User: The target's only tyrosine sits on a strand, at one end of a site that also takes in helices and a loop. The target is a coil-containing protein from an unclassified Caudoviricetes phage, possibly just one domain, and the binder is a 92-residue minibinder.

Target: MKVEELLKQKASIESKIGSIDRAIHQLEAHSPVTVTVEVYANGGSNRSELSVEDVITAQNSRKTKLEEALEPINKKLDAIELMLNS

Starting binder: SNPATRLRQQAVNPAGETIRVTVDVKPSWLYALAREYPDASSVKVPLLEVLGVDISLIIEFEDGKPKAVILLLTTEDGEENYSRLELDLPDD

Predicted starting complex, target first:
């Protein structure tokens, strides 16, 4: 994978993390939404009503996965930097 | 009349499951966003992901006031399904 693609991937992930952080701040301050999700599969359906706290928990989990995705990208970029400085 | 703040949309994920989403939005929050982003024409607020469907809101502004809310569902294959609700909110 080329350095340009790694930098693009890193910037994309960081932008998504920033959007999540802003969303969590708004959700904590105002309790602004209620989300109901219905899933239809295998001849049945399930319905869930999600509180703001459930949405925040889901967003924190999504942020953690994005932070984990940054680790290998940063390791590759650090390795490239070491090679260039050697 | 109609709740100005309720949006509903559905999407089918790659596994063939139908995800139907209803979002109720407080009008006071929409005014708070307009004040926080006074020069923006819109702002996107991610909410969560369910079974490969990203659920987000887009709030559109006009003259520093909330104009519309969009409930946006994006599947992993890049398909976008949305509902747009134009707001009939009084001036603050």
């Amino acid at each position: 994978m080329k350095v340009e693609e790694l930098l693009k991937q890193k910037a994309s992930i960081e932008s998504k993390i920033g959007s999540i952080d802003r969303a969590i701040h708004q959700l904590e301050a105002h309790s602004p939404v209620t989300v109901t999700v219905e899933v239809y599969a295998n001849g049945g359906s399930n319905r869930s009503e999600l509180s703001v706290e459930d949405v925040i928990t889901a967003q924190n989990s999504r942020k953690t996965k994005l932070e984990e995705a940054l680790e290998p990208i940063n390791k590759k970029l650090d390795a490239i930097e070491l090679m260039l400085n050697s | 009349s109609n709740p100005a703040t309720r949006l509903r949309q559905q999407a089918v994920n790659p596994a063939g499951e139908t995800i139907r989403v209803t979002v109720d939005v407080k009008p006071s929050w929409l005014y708070a966003l307009a004040r926080e982003y006074p020069d923006a024409s819109s702002v996107k607020v991610p909410l969560l992901e369910v079974l490969g469907v990203d659920i987000s809101l887009i709030i559109e502004f006009e003259d520093g006031k909330p104009k519309a809310v969009i409930l946006l569902l994006t599947t992993e294959d890049g398909e976008e399904n949305y509902s747009r609700l134009e707001l009939d909110l009084p001036d603050d």

How do they meet?

Expert: The binder's second strand pairs with the target strand from Thr34 to Tyr40, while its first helix and third strand lie against the target's helices. All structures and binding effects here come from prediction, not laboratory measurement.

User: Each round applies swaps to the baseline, the best design so far. Is binding stronger or weaker with L47Y?

Expert: Weaker, by prediction. Binder Leu47, on the third strand, hydrogen-bonds through its backbone to target Gln59. With tyrosine, no reliable complex emerges, perhaps because the ring is too bulky for the mostly nonpolar surroundings.

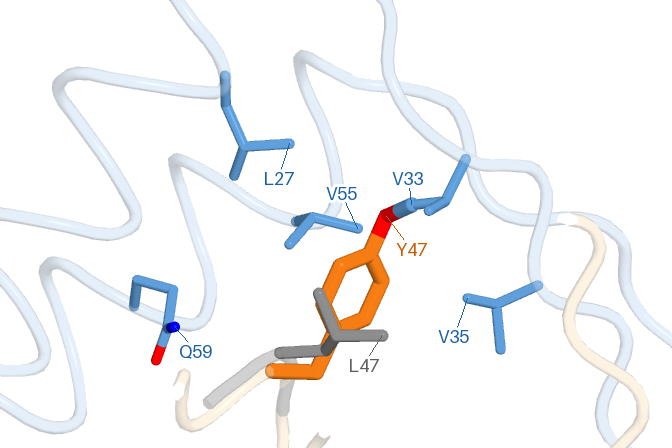
L47Y near target Leu27, Val33, Val35, Val55 and Gln59, with the old side chain gray, the new one orange and target residues blue. These views use one predicted model apiece and draw its polar contacts as dashes; the text counts only contacts that most of the models share.

User: With K26L+L47Y, does the binder hold on any differently?

Expert: Yes, it is predicted to lose hold. Binder Lys26, in a loop, hydrogen-bonds to and rests against target Ser31 and Pro32. The variant's placement is uncertain, but that also happens with L47Y alone, so K26L cannot be judged here.

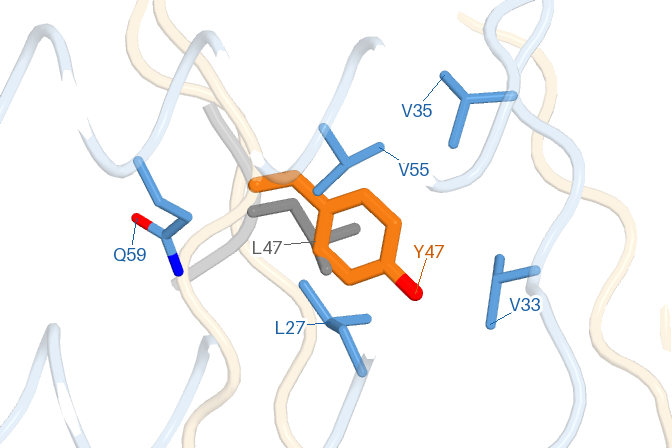
L47Y beside target Leu27, Val33, Val35, Val55 and Gln59.

User: Give me a call on V25W+V50F: keep, cut or indifferent?

Expert: Indifferent; predicted binding is flat, so the baseline stays. Binder position 25 only grazes target Pro32 and Val33 with either residue. Phe50 keeps the valine's contact with target Val37 and reaches Val39, while binder Leu47 loses its bond to target Gln59. Larger nonpolar groups seem tolerated here, without net gain.

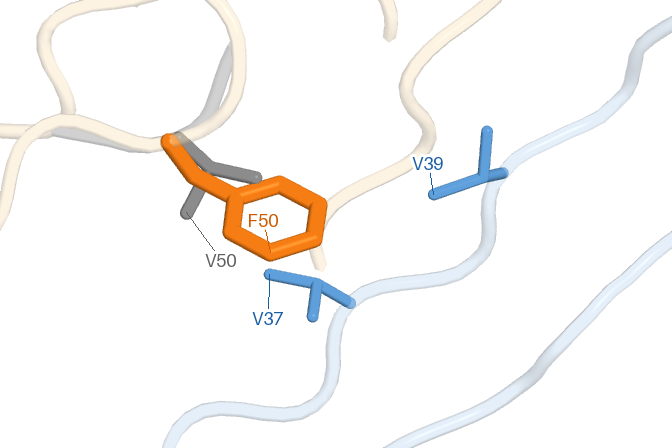
V50F with target Val37 and Val39.

User: Does E49K improve recognition of the target?

Expert: No, predicted recognition worsens. Binder Glu49, on the third strand, lightly brushes target Arg62, and the lysine variant finds no dependable position. Placing a positive charge near arginine plausibly causes repulsion.

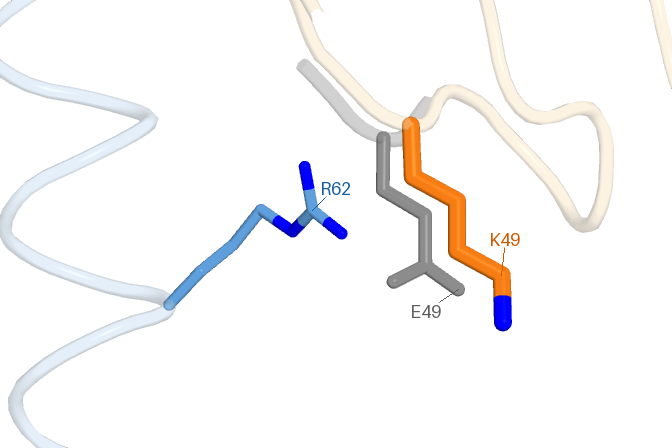
E49K next to target Arg62.

User: Does K26D retain, exceed or fall short of the baseline's binding?

Expert: It retains it in the model, and the baseline stays. The shorter aspartate gives up the lysine's hydrogen bonds and hardly reaches target Ser31 and Pro32. Other contacts shift both ways, including a new salt bridge from binder Arg20 to target Glu38. The lysine's contacts look dispensable.

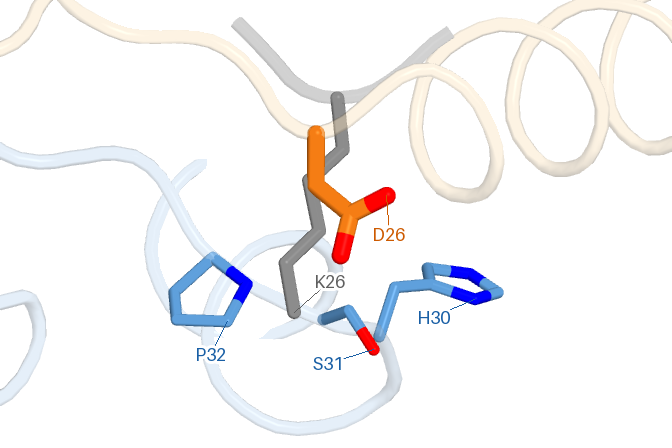
K26D by target His30, Ser31 and Pro32.

User: Stronger or weaker with Q10S?

Expert: Stronger, in the prediction, so Q10S enters the baseline. Neither residue at this first-strand position steadily touches the target. Elsewhere, binder Arg20 gains a salt bridge to target Glu38, and binder Trp29 and Tyr37 settle against target Gln26 and Arg22 respectively, though binder Leu47 loses its backbone bond. The benefit is presumably indirect.

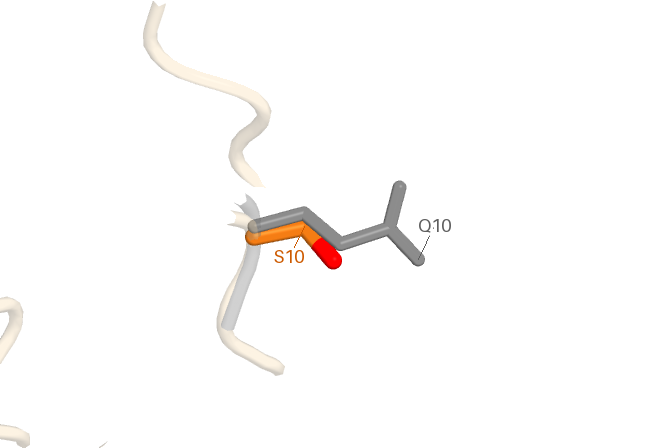
Q10S, with no target residue close enough to draw.

User: Does W29Y change the binder's hold?

Expert: Yes, the predicted hold is far weaker. Trp29, on the binder's first helix, hydrogen-bonds to target Gln26 and lies against Gln26, His30 and Pro32. Tyrosine yields no trustworthy complex. Its smaller ring and differently placed donor probably cannot reproduce that fit.

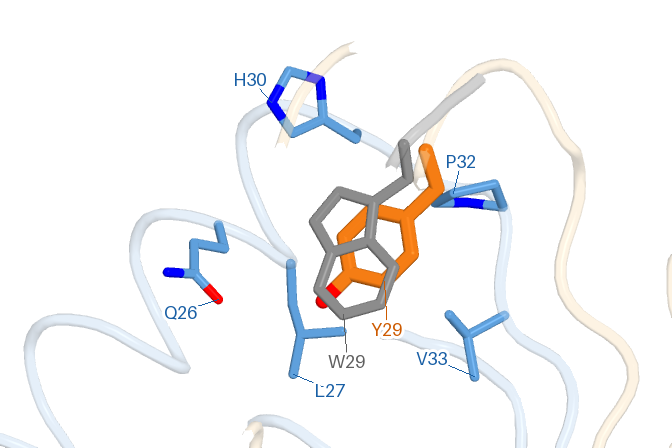
W29Y among target Gln26, Leu27, His30, Pro32 and Val33.

User: Keep, cut or indifferent on P46K+L47Y?

Expert: Cut; predicted binding worsens sharply. Binder Pro46 nestles against target Ser19, Ile20 and Ala23, with a backbone bond to Gln59, while binder Leu47 now makes only glancing contacts. The variant cannot be placed reliably. A long, charged lysine may suit that snug spot poorly, but the accompanying tyrosine clouds the blame.

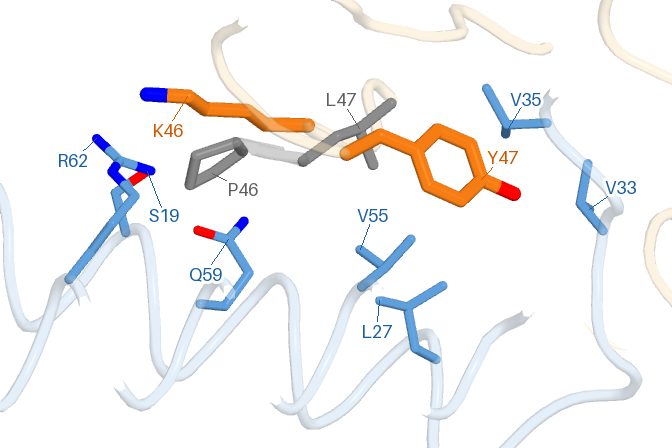
P46K+L47Y with target Ser19, Leu27, Val33, Val35, Val55, Gln59 and Arg62.

User: Does K26L+E36W improve recognition?

Expert: No, modelled recognition worsens. Binder Leu26 keeps its contacts with target Pro32 but drops the lysine's bonds to the His30 and Ser31 backbone. On the binder's first helix, Trp36 loses the glutamate's hydrogen bond to target Gln26, and binder Trp29 loses its bond there too. Since K26D is tolerated, I suspect the loss at Gln26, though neither swap is isolated.

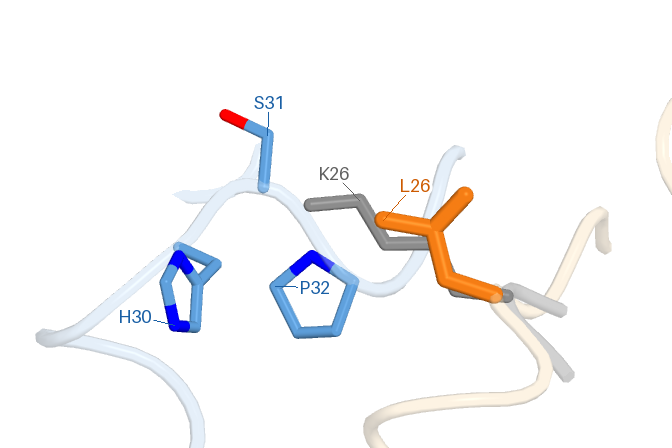
K26L near target His30, Ser31 and Pro32.

User: How does L51M measure up to the baseline?

Expert: It is predicted to fall short. Binder Leu51, in a loop, leans on target Val39, and methionine leaves the binding arrangement unresolved. Both are nonpolar, so the leucine's branched, less flexible shape may be what counts.

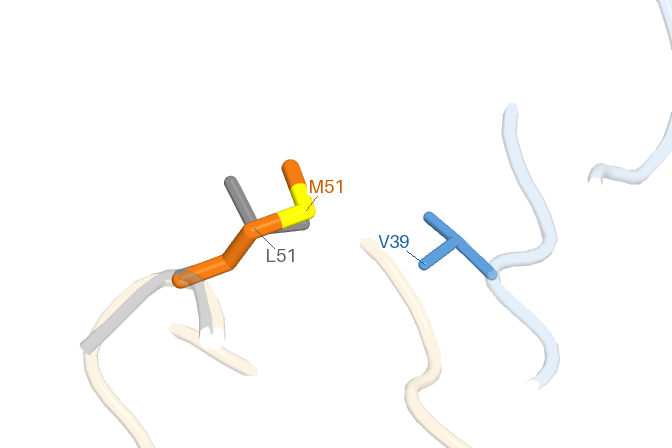
L51M beside target Val39.

User: Stronger or weaker with E36P+L47M?

Expert: Much weaker, as computed, with no convincing complex. Proline removes the side chain that bonds binder position 36 to target Gln26, and it may distort the helix. Methionine replaces a leucine that skims the target's valines. Either could be responsible.

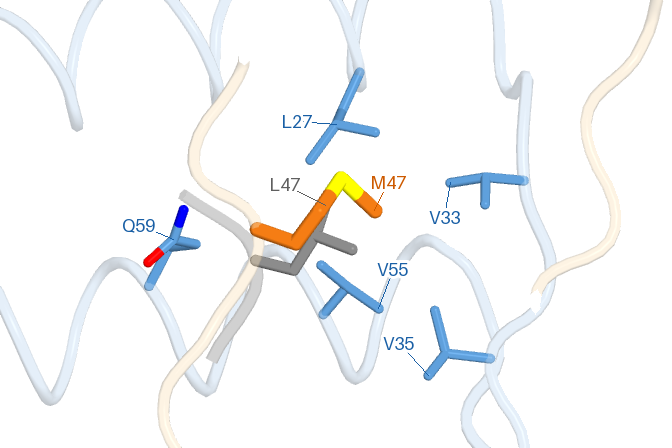
L47M near target Leu27, Val33, Val35, Val55 and Gln59.

User: Does the binder hold on differently with R8P?

Expert: Yes, it is predicted to hold on better, and R8P joins Q10S in the baseline. This first-strand position has no steady target contact before or after. Binder Leu47 regains its bond to target Gln59, while binder Tyr37 and Pro46 slip off target Arg22 and Ile20 respectively. That exchange doesn't clearly explain the gain.

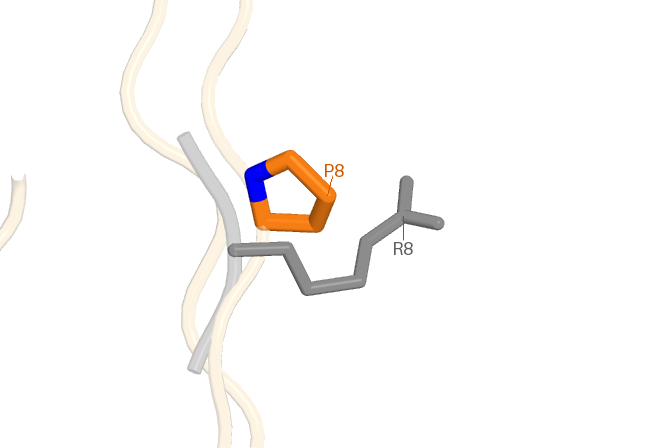
R8P, with no target residue near enough to show.

User: What is the call on L47Y+E49I?

Expert: Cut; predicted binding drops steeply. The binder's Leu47 bonds to target Gln59 and its Glu49 lies near Arg62, but the variant has no reliable placement. Isoleucine removes a potentially helpful negative charge, although L47Y is harmful alone and the two effects cannot be separated.

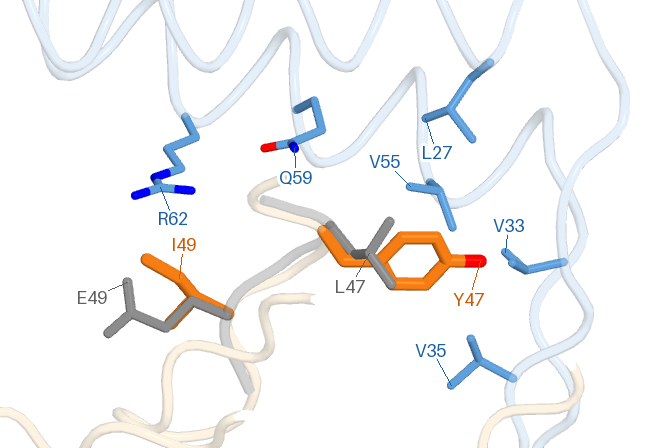
L47Y+E49I with target Leu27, Val33, Val35, Val55, Gln59 and Arg62.

User: Is recognition better with N81D?

Expert: No, it is predicted to be far worse. Position 81, on the binder's sixth strand, makes no lasting target contact with either residue. Yet binder Lys26 lets go of target Ser31, and binder Trp29 loses its bond to target Gln26. The added charge may disturb the binder itself, but the contacts don't show how.

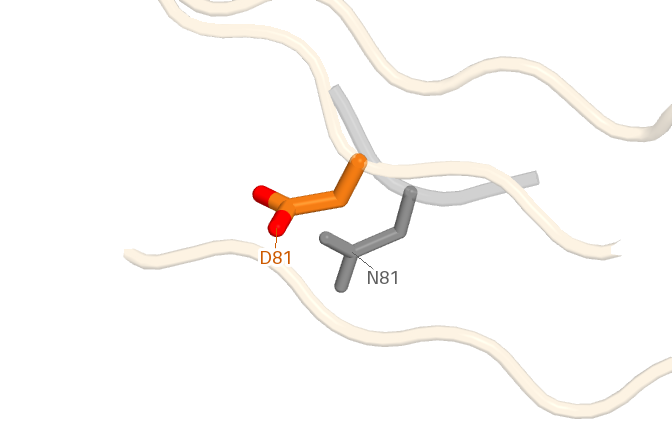
N81D, with no target residue within drawing range.

User: Does R20S+L48F retain, exceed or fall short of the baseline?

Expert: It falls far short in the prediction, and no dependable complex forms. Binder Arg20 pairs its backbone with target Glu38 and lies on Tyr40, while binder Leu48 touches target Ala58. Serine is probably too short to cover the tyrosine, and phenylalanine may crowd the target helix, but their shares are unknown.

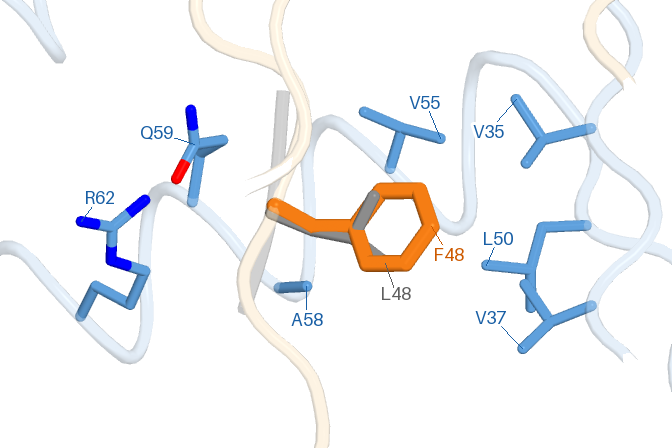
L48F amid target Val35, Val37, Leu50, Val55, Ala58, Gln59 and Arg62.

User: Stronger or weaker with T18I?

Expert: Far weaker, according to the model. Thr18, on the binder's pairing strand, makes a backbone hydrogen bond with target Tyr40. Isoleucine keeps that bond and adds packing on the tyrosine, so the contacts don't account for the loss. More contact need not mean better predicted binding.

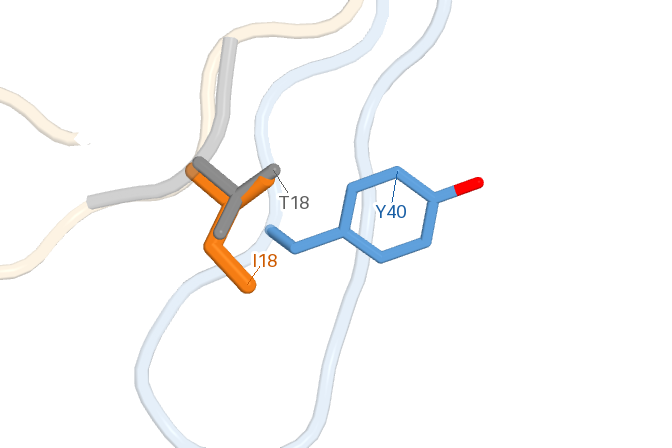
T18I against target Tyr40.

User: Does T5I+Y31L alter the hold?

Expert: Yes, the predicted hold improves, and both swaps enter the baseline. Position 5 is on the binder's first strand and position 31 on its first helix, and neither steadily contacts the target before or after. Binder Glu49 now rests against target Arg62. The swaps may adjust the binder's own packing, but neither can be credited alone.

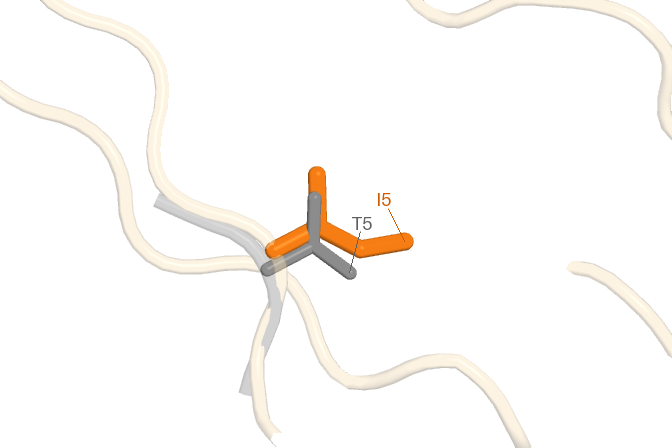
T5I, with no target residue nearby to draw.

User: Keep, cut or indifferent on R20L?

Expert: Cut; predicted binding is far worse. In this baseline, binder Arg20 forms a salt bridge with target Glu38 and both hydrogen-bonds to and lies along Tyr40. Leucine retains only the backbone bond to Glu38, and binder Glu17 comes off target Ala41. Strand pairing alone seems insufficient without the arginine's reach and charge.

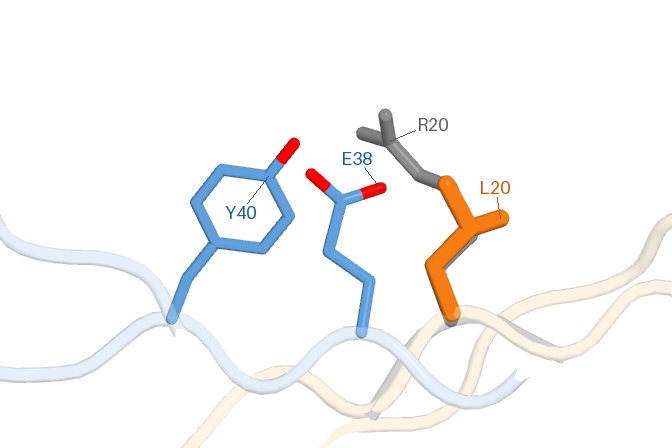
R20L with target Glu38 and Tyr40.

User: Does W29F improve recognition?

Expert: No, predicted recognition is much worse. Phenylalanine packs against target Gln26, His30 and Pro32, but lacks the ring NH through which binder Trp29 bonds to Gln26. The salt bridge from binder Arg20 to target Glu38 also disappears. Since tyrosine fares badly too, the site likely needs the tryptophan's particular shape and donor geometry.

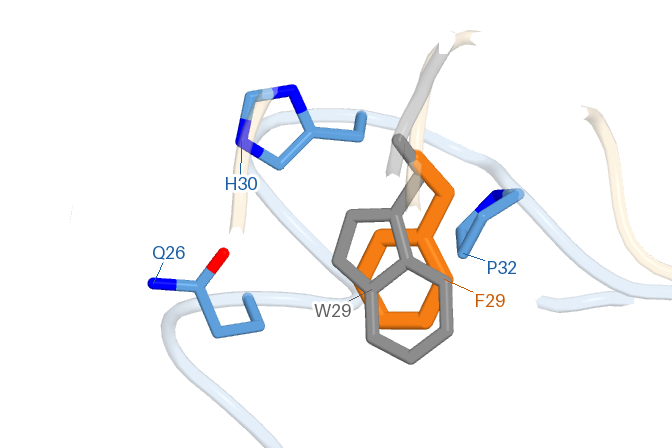
W29F beside target Gln26, His30 and Pro32.

User: Which design comes out best, and what does this target want?

Expert: The best carries T5I+R8P+Q10S+Y31L. It is predicted to bind far better than the start, with a confidently modelled interface, although none of its swaps steadily touches the target.

Final binder: SNPAIRLPQSAVNPAGETIRVTVDVKPSWLLALAREYPDASSVKVPLLEVLGVDISLIIEFEDGKPKAVILLLTTEDGEENYSRLELDLPDD

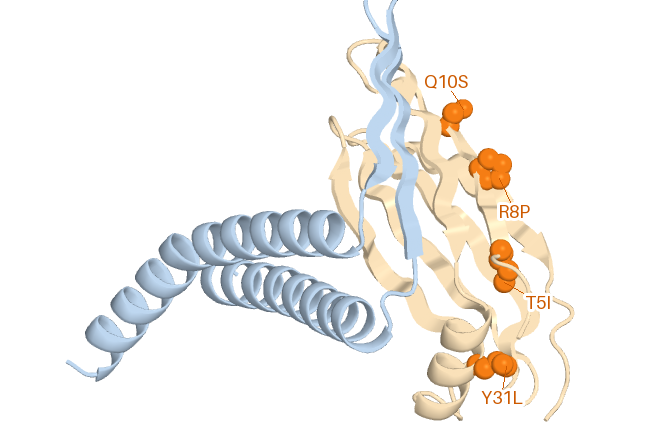
The whole final complex, with the target pale blue, the binder pale orange and side chains that differ from the start as orange spheres.

The predictions favor a binder strand whose residues 18, 20, 22 and 24 pair with target Tyr40, Glu38, Thr36 and Thr34. Along it, they prefer threonine to isoleucine at 18, and arginine at 20 to engage both Glu38 and Tyr40. On the binder's helix, they favor Trp29 against target His30 and Pro32, with its hydrogen bond to Gln26. Binder Glu36 also bonds to Gln26, though it is never changed alone.

Around the third strand, the favored design keeps compact nonpolar residues: Pro46 against the target helix, Leu47 near Gln59 and Leu51 on Val39. Acidic binder residues Glu49 and Asp54 face target Arg62. Binder positions 25, 26 and 50 appear more forgiving.

The predictions argue against tyrosine at binder position 47, lysine at 49, methionine at 51, leucine at 20, smaller aromatics at 29 and aspartate at 81. They favor preserving the main contacts while exploring positions away from the interface, where swaps can help or hurt.